# Mutations in a minibinder against an HD domain-containing protein

The target is an HD domain-containing protein from Methanosarcinales.

Target sequence: MCLMDLIDRTREFVAGVLADEPSSHEMSHIERVESTCMNIQAEEGGDLRVIRLAALLHDVGVVREHREGGDHADYSAEIARDFLLSEGMDAPTIDHVVSCIRTHRFSRGYKAESLEGRILQDADRIDALGAIGIFRAVMSMGALRCLKHASGVEKTSSKNAYAEDPLDGFAEYMEMKPFKIMNRLNTAAAREIAEDRLKIMHQYLDALEDETSFR

Starting binder sequence: SEEDDEELEKYYNKKMKKFMKELFEDMMEMIKEIKKKSKKNPEKVEEDKRDLRRAWFEQVREYSDTFDDEELRELEKEMNEKFEKALKEI

Predicted structure:
């Protein structure tokens, strides 16, 4: 079986699972992470089959997390194991892909044991940076504000208006994000990609400061 | 300098813990509002619970992906447990 056929079937499988939650932007996130993984692999090496499969499958458990709670990395690992087994993949390769998925969450403090696992961690973190990182953060904050408003949750401000200026804390969060991420990237190739993304973020934050200064 | 970076990291960790606590307080208040509505419109309650769980985990994941701090991990774990317990009581 050729790698391209397996990758195509994996992509279709993941898209099918994620279709159960159409409000999620997870499929485009997964596709960006796969692409970034391949760019890092081109410079750092590593098993391309393991990397691509882990990237495609790493967030597939998010629908279950939203329904039941728990940890989408654990659910993704379970789903990935079952899928790859049904595709006839050998046990050592399945174990490797599953290991990458289980350790991909940066915040859990896991040390990725393999180069492929470290590449996935880097690619996942890089998606929080640059123009897409800004877009994702704004979308997330907006969704939360809408939910709070629809729920009638009060703030120190008037209930008839949004309780908070959406700019409060945003600039600081956008400065904090790159600081934390840049110090924790595993590979030199990932740091180069992240540096390019930081240029856009700094330009955005400078412009935001200028446009919102009331001096 | 490396000492300035260490102080900045401590500052950001403290700010993030405060933000996570405030987010959790908002979630608990939204649970209280769902409870108030539960007798009036039970079918909407399940939809509201699903929407709240989605919002909570998406926000927690956004911040978890940014931070690797043991105290924040412990706080997140505690908040997740309390959040799920409160949802199940509706």
């Amino acid at each position: 079986m050729c790698l391209m056929d397996l990758i195509d079937r994996t992509r279709e499988f993941v898209a099918g699972v994620l279709a159960d939650e159409p409000s999620s932007h997870e499929m485009s996130h997964i596709e960006r992470v796969e692409s970034t993984c391949m760019n890092i692999q081109a410079e750092e090496g590593g098993d391309l089959r393991v990397i691509r499969l882990a990237a495609l499958l790493h967030d597939v458990g998010v629908v279950r997390e939203h329904r039941e709670g728990g940890d989408h990395a654990d659910y993704s690992a379970e789903i990935a194991r079952d899928f790859l087994l049904s595709e006839g993949m050998d046990a050592p390769t399945i174990d490797h892909v599953v290991s990458c998925i289980r350790t991909h969450r940066f915040s859990r403090g896991y040390k990725a044991e393999s180069l492929e696992g470290r590449i996935l961690q880097d690619a996942d973190r890089i998606d929080a940076l640059g123009a897409i990182g800004i877009f994702r953060a704004v979308m997330s904050m907006g969704a939360l504000r809408c939910l709070k408003h629809a729920s009638g949750v009060e703030k120190t401000s008037s209930k008839n208006a949004y309780a908070e200026d959406p700019l409060d804390g945003f600039a600081e969060y956008m400065e904090m994000k790159p600081f934390k991420i840049m110090n924790r990237l595993n590979t030199a190739a990932a740091r180069e990609i992240a540096e390019d993304r930081l240029k856009i973020m700094h330009q955005y934050l400078d412009a935001l400061e200028d446009e919102t200064s009331f001096r | 300098s490396e000492e300035d970076d260490e102080e900045l990291e401590k500052y950001y960790n403290k700010k993030m813990k405060k933000f996570m606590k405030e987010l959790f307080e908002d979630m608990m208040e939204m649970i209280k509002e769902i409870k108030k509505k539960s007798k009036k419109n039970p079918e909407k309650v399940e939809e509201d619970k699903r929407d709240l769980r989605r919002a909570w985990f998406e926000q927690v994941r956004e911040y978890s992906d940014t931070f690797d701090d043991e105290e924040l991990r412990e706080l997140e774990k505690e908040m997740n447990e309390k959040f799920e317990k409160a949802l199940k009581e509706i």

All structures here are predicted, and every outcome is computed from them rather than measured.

## N13Q and D26W

In the binder's first helix, N13 hydrogen-bonds to target K180, and D26 forms a salt bridge with target K148. Mutating both gives a predicted loss, so the starting sequence remains the working design. Q13 only grazes K180, while W26 lies against K148 without a charge to pair with it. Either weakened polar contact could be responsible.

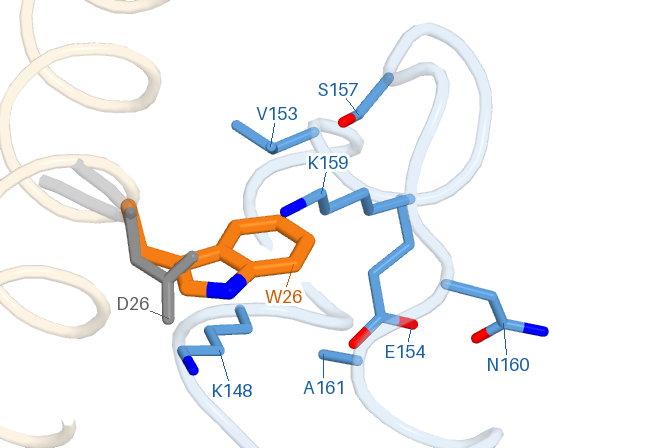
D26W near target K148 and V153, with the old side chain gray, the new one orange and target residues blue. Throughout, dashed lines are the polar contacts of just the one model drawn; the discussion ignores those that don't recur across predictions.

## M27F and E58D

M27, in the first helix, only brushes target L144, and E58, in the second, has little contact with target H66. The result is a predicted gain, and this becomes the working design. F27 packs against target L147, while D58 stays marginal. An aromatic ring reaching the leucine patch is the likelier cause, though neither mutation is tested alone.

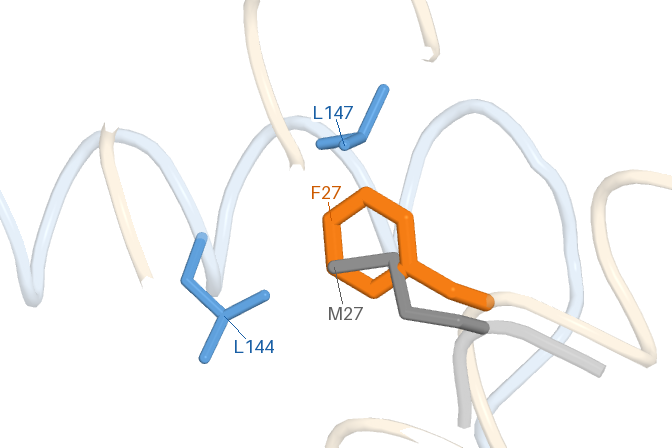
M27F beside target L144 and L147.

## E9Q and R54V

Binder E9 rests on target F179 and forms salt bridges with K180 and R184, while binder R54 lies against target H66. Predicted binding is about the same, and the working design is kept. Q9 retains F179 and hydrogen-bonds to K180, and V54 touches target E21 and H66. Neutral side chains seem adequate at both sites.

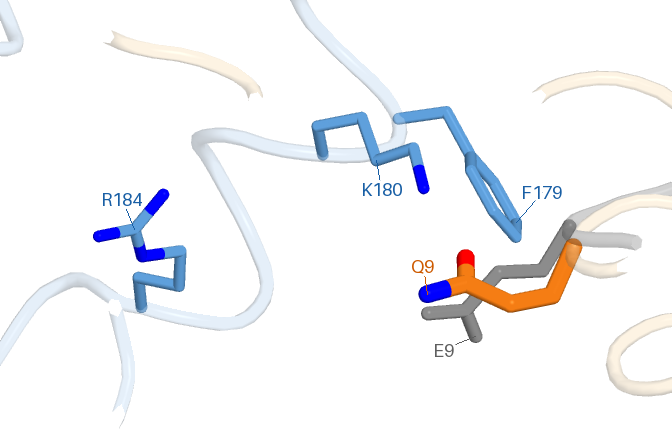
E9Q with target F179, K180 and R184.

## E9K and R54Q

The same binder positions change again: E9, which pairs with target K180 and R184, and R54, which rests on target H66. Neither a gain nor a loss is predicted, so the mutations are dropped. K9 makes little contact, while Q54 keeps H66 and hydrogen-bonds to target S23. Tolerance of a charge reversal suggests that the E9 salt bridges contribute little.

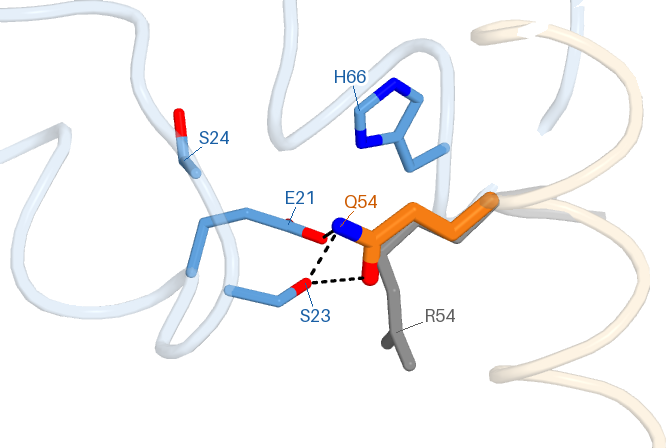
R54Q near target E21, S23 and H66.

## T66F and R73N

Binder T66 ends the second helix against target K177. R73, in the third helix, hydrogen-bonds to the backbone of target S107 and R108. The prediction is essentially unchanged, and the working design stands. F66 extends to target A128 and I181, while N73 keeps only the S107 bond. Added packing may offset the lost contact, or neither may matter much.

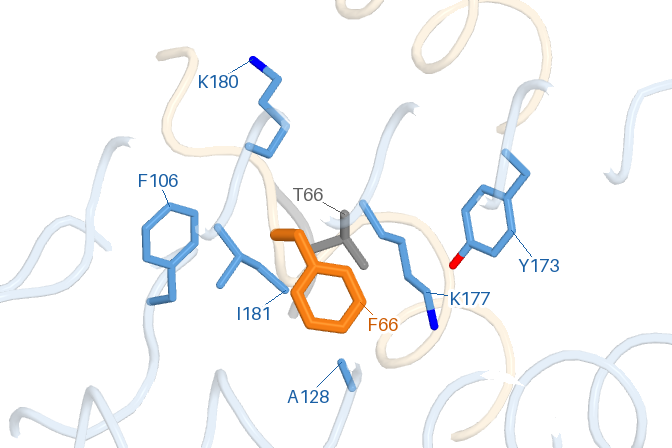
T66F among target A128, K177 and I181.

## R53Y and F67Y

Binder R53 lies along target H66, R67 and E68, bonding to the R67 backbone. F67, in the loop after the second helix, packs against target M176 and K180. A predicted loss follows, and both mutations are discarded. Y53 keeps H66 and bonds to the target G69 backbone, but leaves R67 and E68. Y67 abandons both its partners, perhaps because its hydroxyl fits poorly there. Either change could account for the loss.

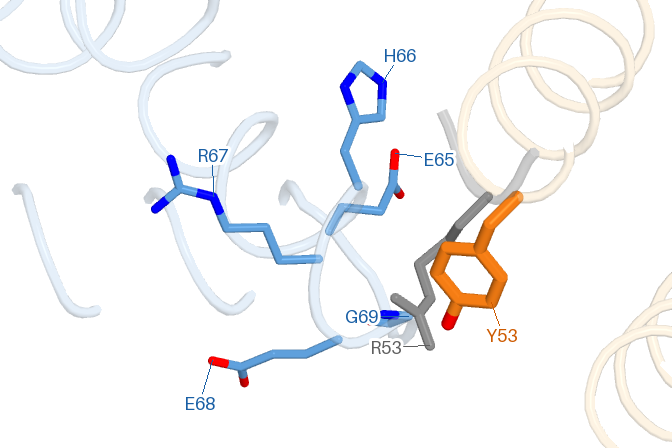
R53Y along target residues E65 to G69.

## E9S and R53L

These mutations replace binder E9, which contacts target F179, K180 and R184, and binder R53, which spans target H66 to E68. Together they bring a predicted gain and form the new working design. S9 keeps F179 and hydrogen-bonds to K180, while L53 covers target H66 through G69. Binder T66 also picks up target M176 and K180. Leucine may suit this stretch by packing without placing a positive charge near R67, but the credit cannot be divided.

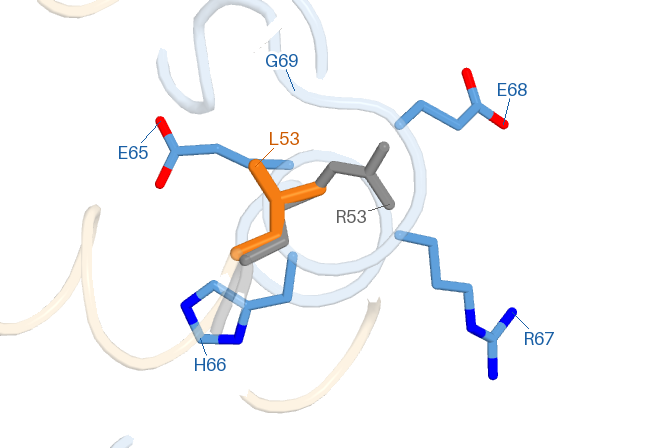
R53L along target residues E65 to G69.

## D5P and S64E

D5, near the binder's N terminus, touches target F179, and S64, in the second helix, scarcely reaches target R105. With no clear predicted change, the working design stays. P5 largely lets go of F179, while E64 forms a salt bridge with R105 and a hydrogen bond with target S107. These polar contacts may do little more than replace interactions with water.

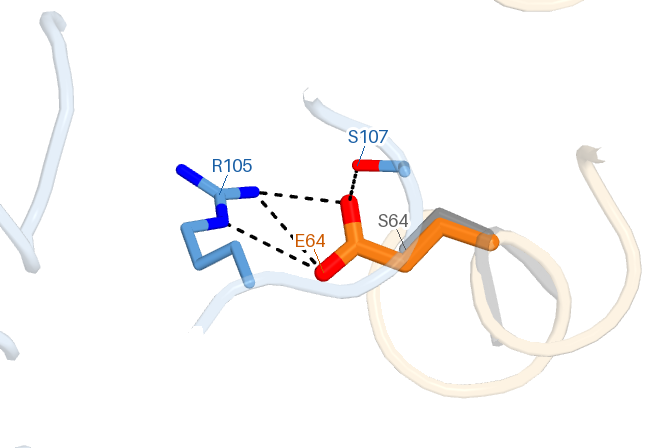
S64E beside target R105 and S107.

## M16Q and S64E

Binder M16 packs against target Y173 and M176, and its mutation is paired with one at S64, on the fringe of target R105. Predicted binding holds level, and neither is adopted. E64 again engages R105 and S107. Q16 gives up Y173 but keeps M176 and hydrogen-bonds to target K180, while binder S9 loses its bonds to that lysine. The exchanges may roughly cancel.

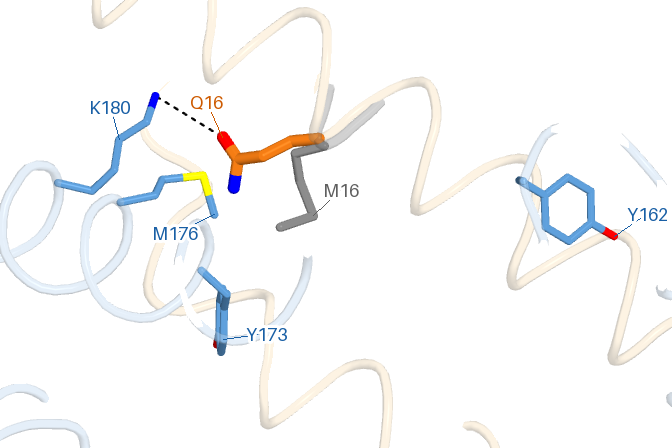
M16Q with target Y173, M176 and K180.

## K15L and T66A

Binder K15 lies on target Y162 and forms a salt bridge with E172, while binder T66 contacts target M176, K177 and K180. This design shows a predicted loss and is set aside. L15 touches E172 and M176 but cannot pair with the carboxylate, and the smaller A66 no longer reaches M176. The missing salt bridge, the thinner packing or both may be the cause.

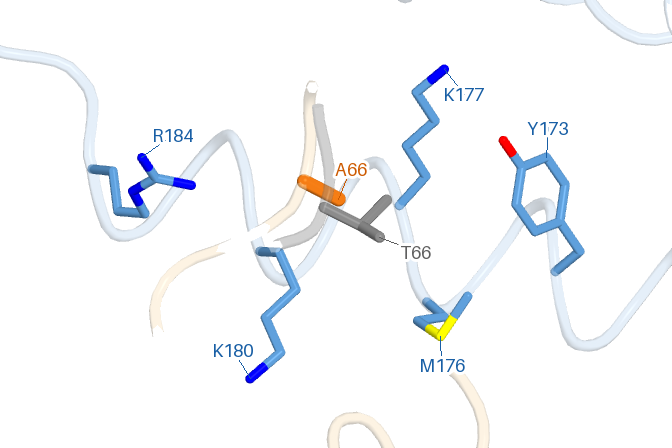
T66A near target M176, K177 and K180.

## R50P and F57H

In the binder's second helix, R50 is barely in reach of target H66, and F57 rests on target E65 and G69. The predicted effect is negligible, leaving the working design in place. P50 remains peripheral, and H57 keeps E65 but not G69. A smaller, more polar ring appears sufficient here.

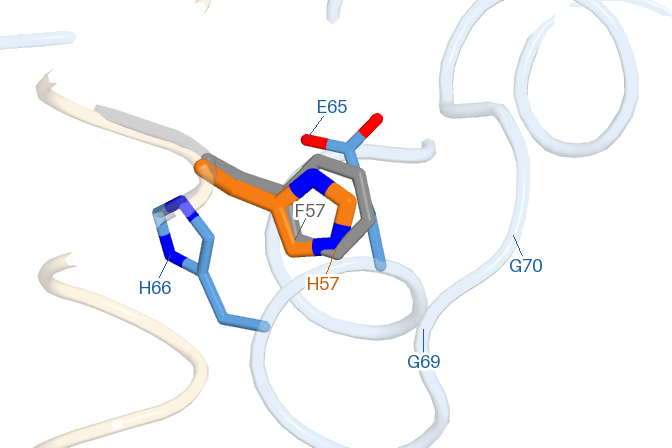
F57H near target E65 and G69.

## F19L and D26E

Binder F19 packs against target Y162, while binder D26 pairs with target K148 and hydrogen-bonds to T156. The pair yields a predicted loss and is not carried forward. L19 has no stable partner, and E26 keeps the salt bridge but loses T156. Charge alone may be insufficient at position 26, although the lost aromatic contact could equally explain the result.

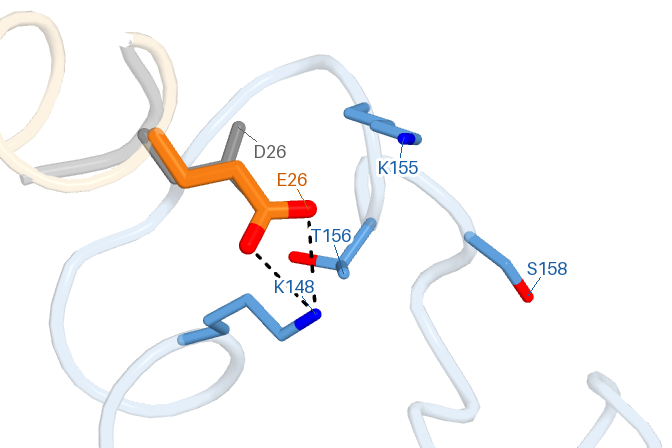
D26E with target K148 and T156.

## F57L and S64Y

Binder F57 covers target E65 and G69, while binder S64 sits at the edge of target R105. A loss is predicted, so the working design is retained. L57 shifts to E65 and H66, Y64 hardly meets target S107, and binder L53 loses target R67 and E68. Since histidine is tolerated at 57, a flat ring may help seat this helix, but the bulky Y64 could also be at fault.

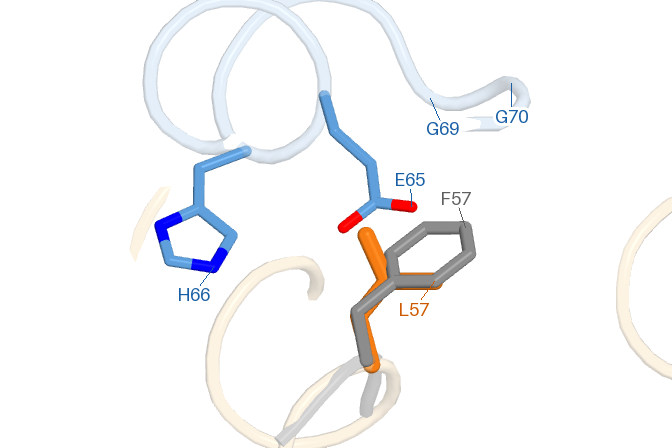
F57L near target E65, H66 and G69.

## L53M and F57Y

Binder L53 spans target H66 through G69, next to the contact of binder F57 with target E65 and G69. This design comes out about even in the prediction and is not kept. M53 holds H66 and G69, and Y57 holds E65. Preserving an aliphatic chain and a ring may be enough, despite the reduced coverage.

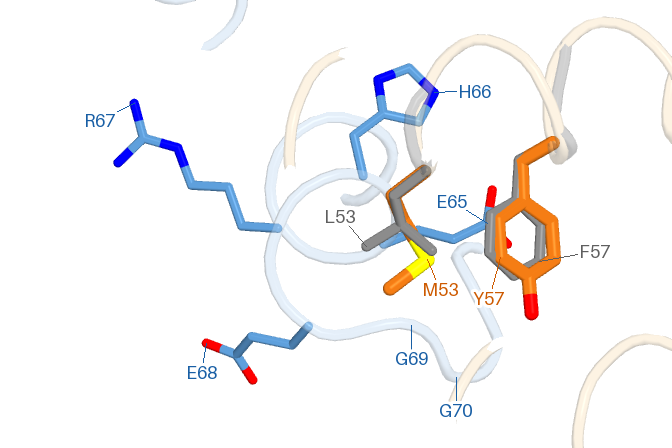
L53M and F57Y along target residues E65 to G70.

## Q59F and F67E

Binder Q59 hydrogen-bonds to the side chain and backbone of target S140 and touches L144. Binder F67 now makes a backbone hydrogen bond to target R184. The outcome is a predicted loss, and the working design is unchanged. F59 packs on target S140, A143 and L144 but cannot make the hydrogen bonds. E67 forms a salt bridge with target K180, while binder S9 loses its bonds there. The new contacts apparently fail to replace the old ones.

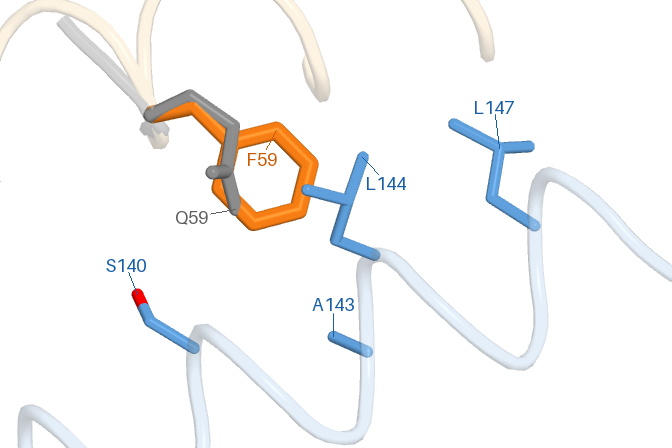
Q59F beside target S140, A143 and L144.

## E22Q and R54A

Binder E22 only skims target A161, while R54 in the working design pairs with target E21 and rests on H66. No appreciable gain or loss is predicted, and the mutations are left behind. Q22 stays peripheral, and A54 keeps H66 without the salt bridge. As with valine and glutamine, the result suggests that position 54 needs no charge.

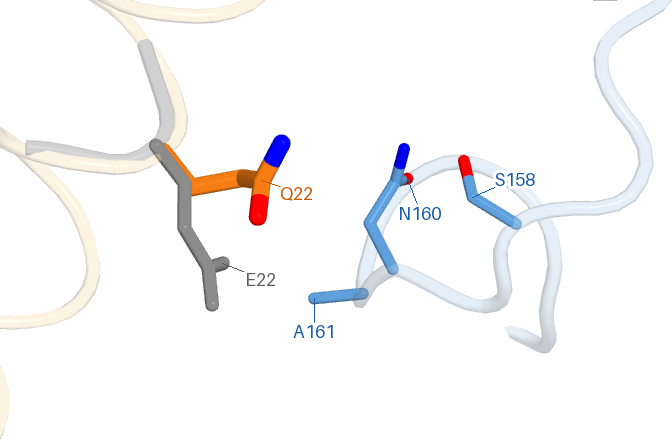
E22Q near target N160 and A161.

## L8M and Y63R

Binder L8 packs against target F179, and binder Y63 against target Y173. Predicted binding stays much as it was, as does the working design. M8 and R63 keep the same partners, probably because methionine remains hydrophobic and arginine can also lie against an aromatic ring.

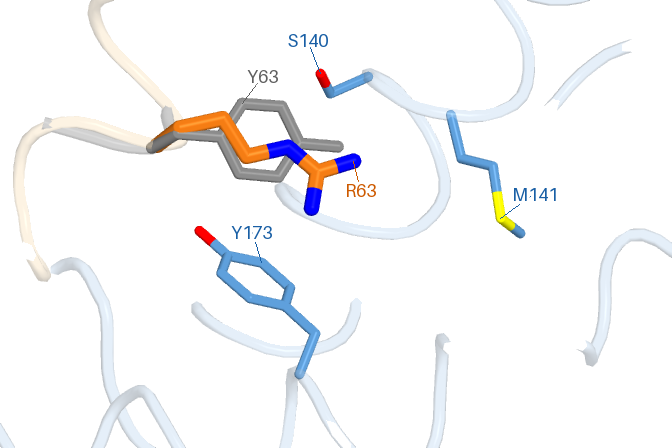
Y63R with target S140, M141 and Y173.

## D5P and E33D

Binder D5 contacts target F179, while E33, farther along the first helix, lies just at the edge of target S151 and V153. The prediction is again flat, and neither mutation is retained. P5 draws away from F179, and D33 touches S151 as binder M30 loses it. Both positions appear to have little influence.

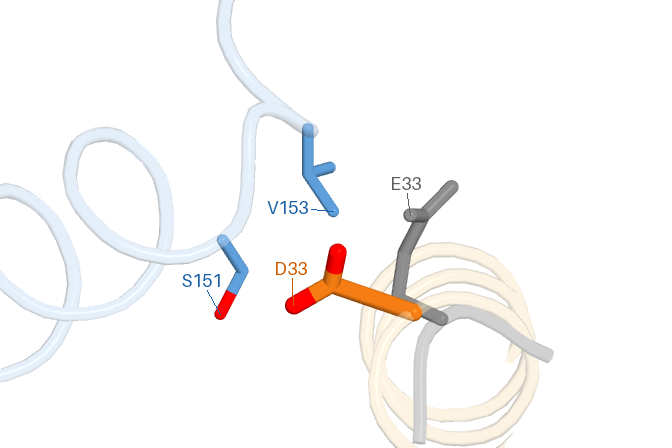
E33D beside target S151 and V153.

## The final design and what the predictions favor

The best design carries E9S, M27F, R53L and E58D. It shows a predicted gain over the start, and its interface is modelled with confidence.

Final binder sequence: SEEDDEELSKYYNKKMKKFMKELFEDFMEMIKEIKKKSKKNPEKVEEDKRDLLRAWFDQVREYSDTFDDEELRELEKEMNEKFEKALKEI

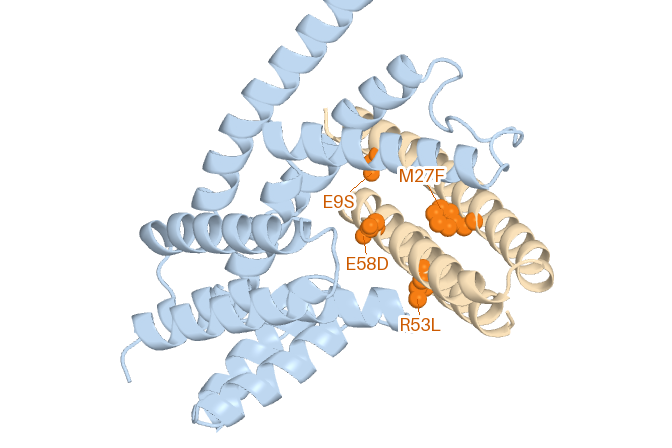
The final complex, with the target pale blue, the binder pale orange and side chains that differ from the start as orange spheres.

The predictions favor a first helix that lays hydrophobic side chains along the target. Binder L8 and Y12 meet target F179, M16 meets Y173 and M176, and F19 meets Y162. Binder L23, F27 and M30 cover the target patch around L144 and L147. Polar contacts flank this packing, with binder S9 and N13 on target K180, K15 on E172, and a short acidic D26 on K148 and T156.

On the second helix, the favored pattern is an aliphatic residue at 53 and a ring at 57 against target E65 to G69, with glutamine at 59 to hydrogen-bond to target S140. Binder R61 pairs with target E26 and D59, and E62 with target K177, although neither is varied. Position 66 appears to accept threonine or something larger.

Binder positions 5, 22, 33, 50 and 54 tolerate the substitutions tried, and an added salt bridge from position 64 brings no predicted gain. The predictions argue against replacing D26 or F67, removing the polar groups of K15 or Q59, or shrinking F19 or T66. Because mutations come in pairs, each of these preferences remains an inference.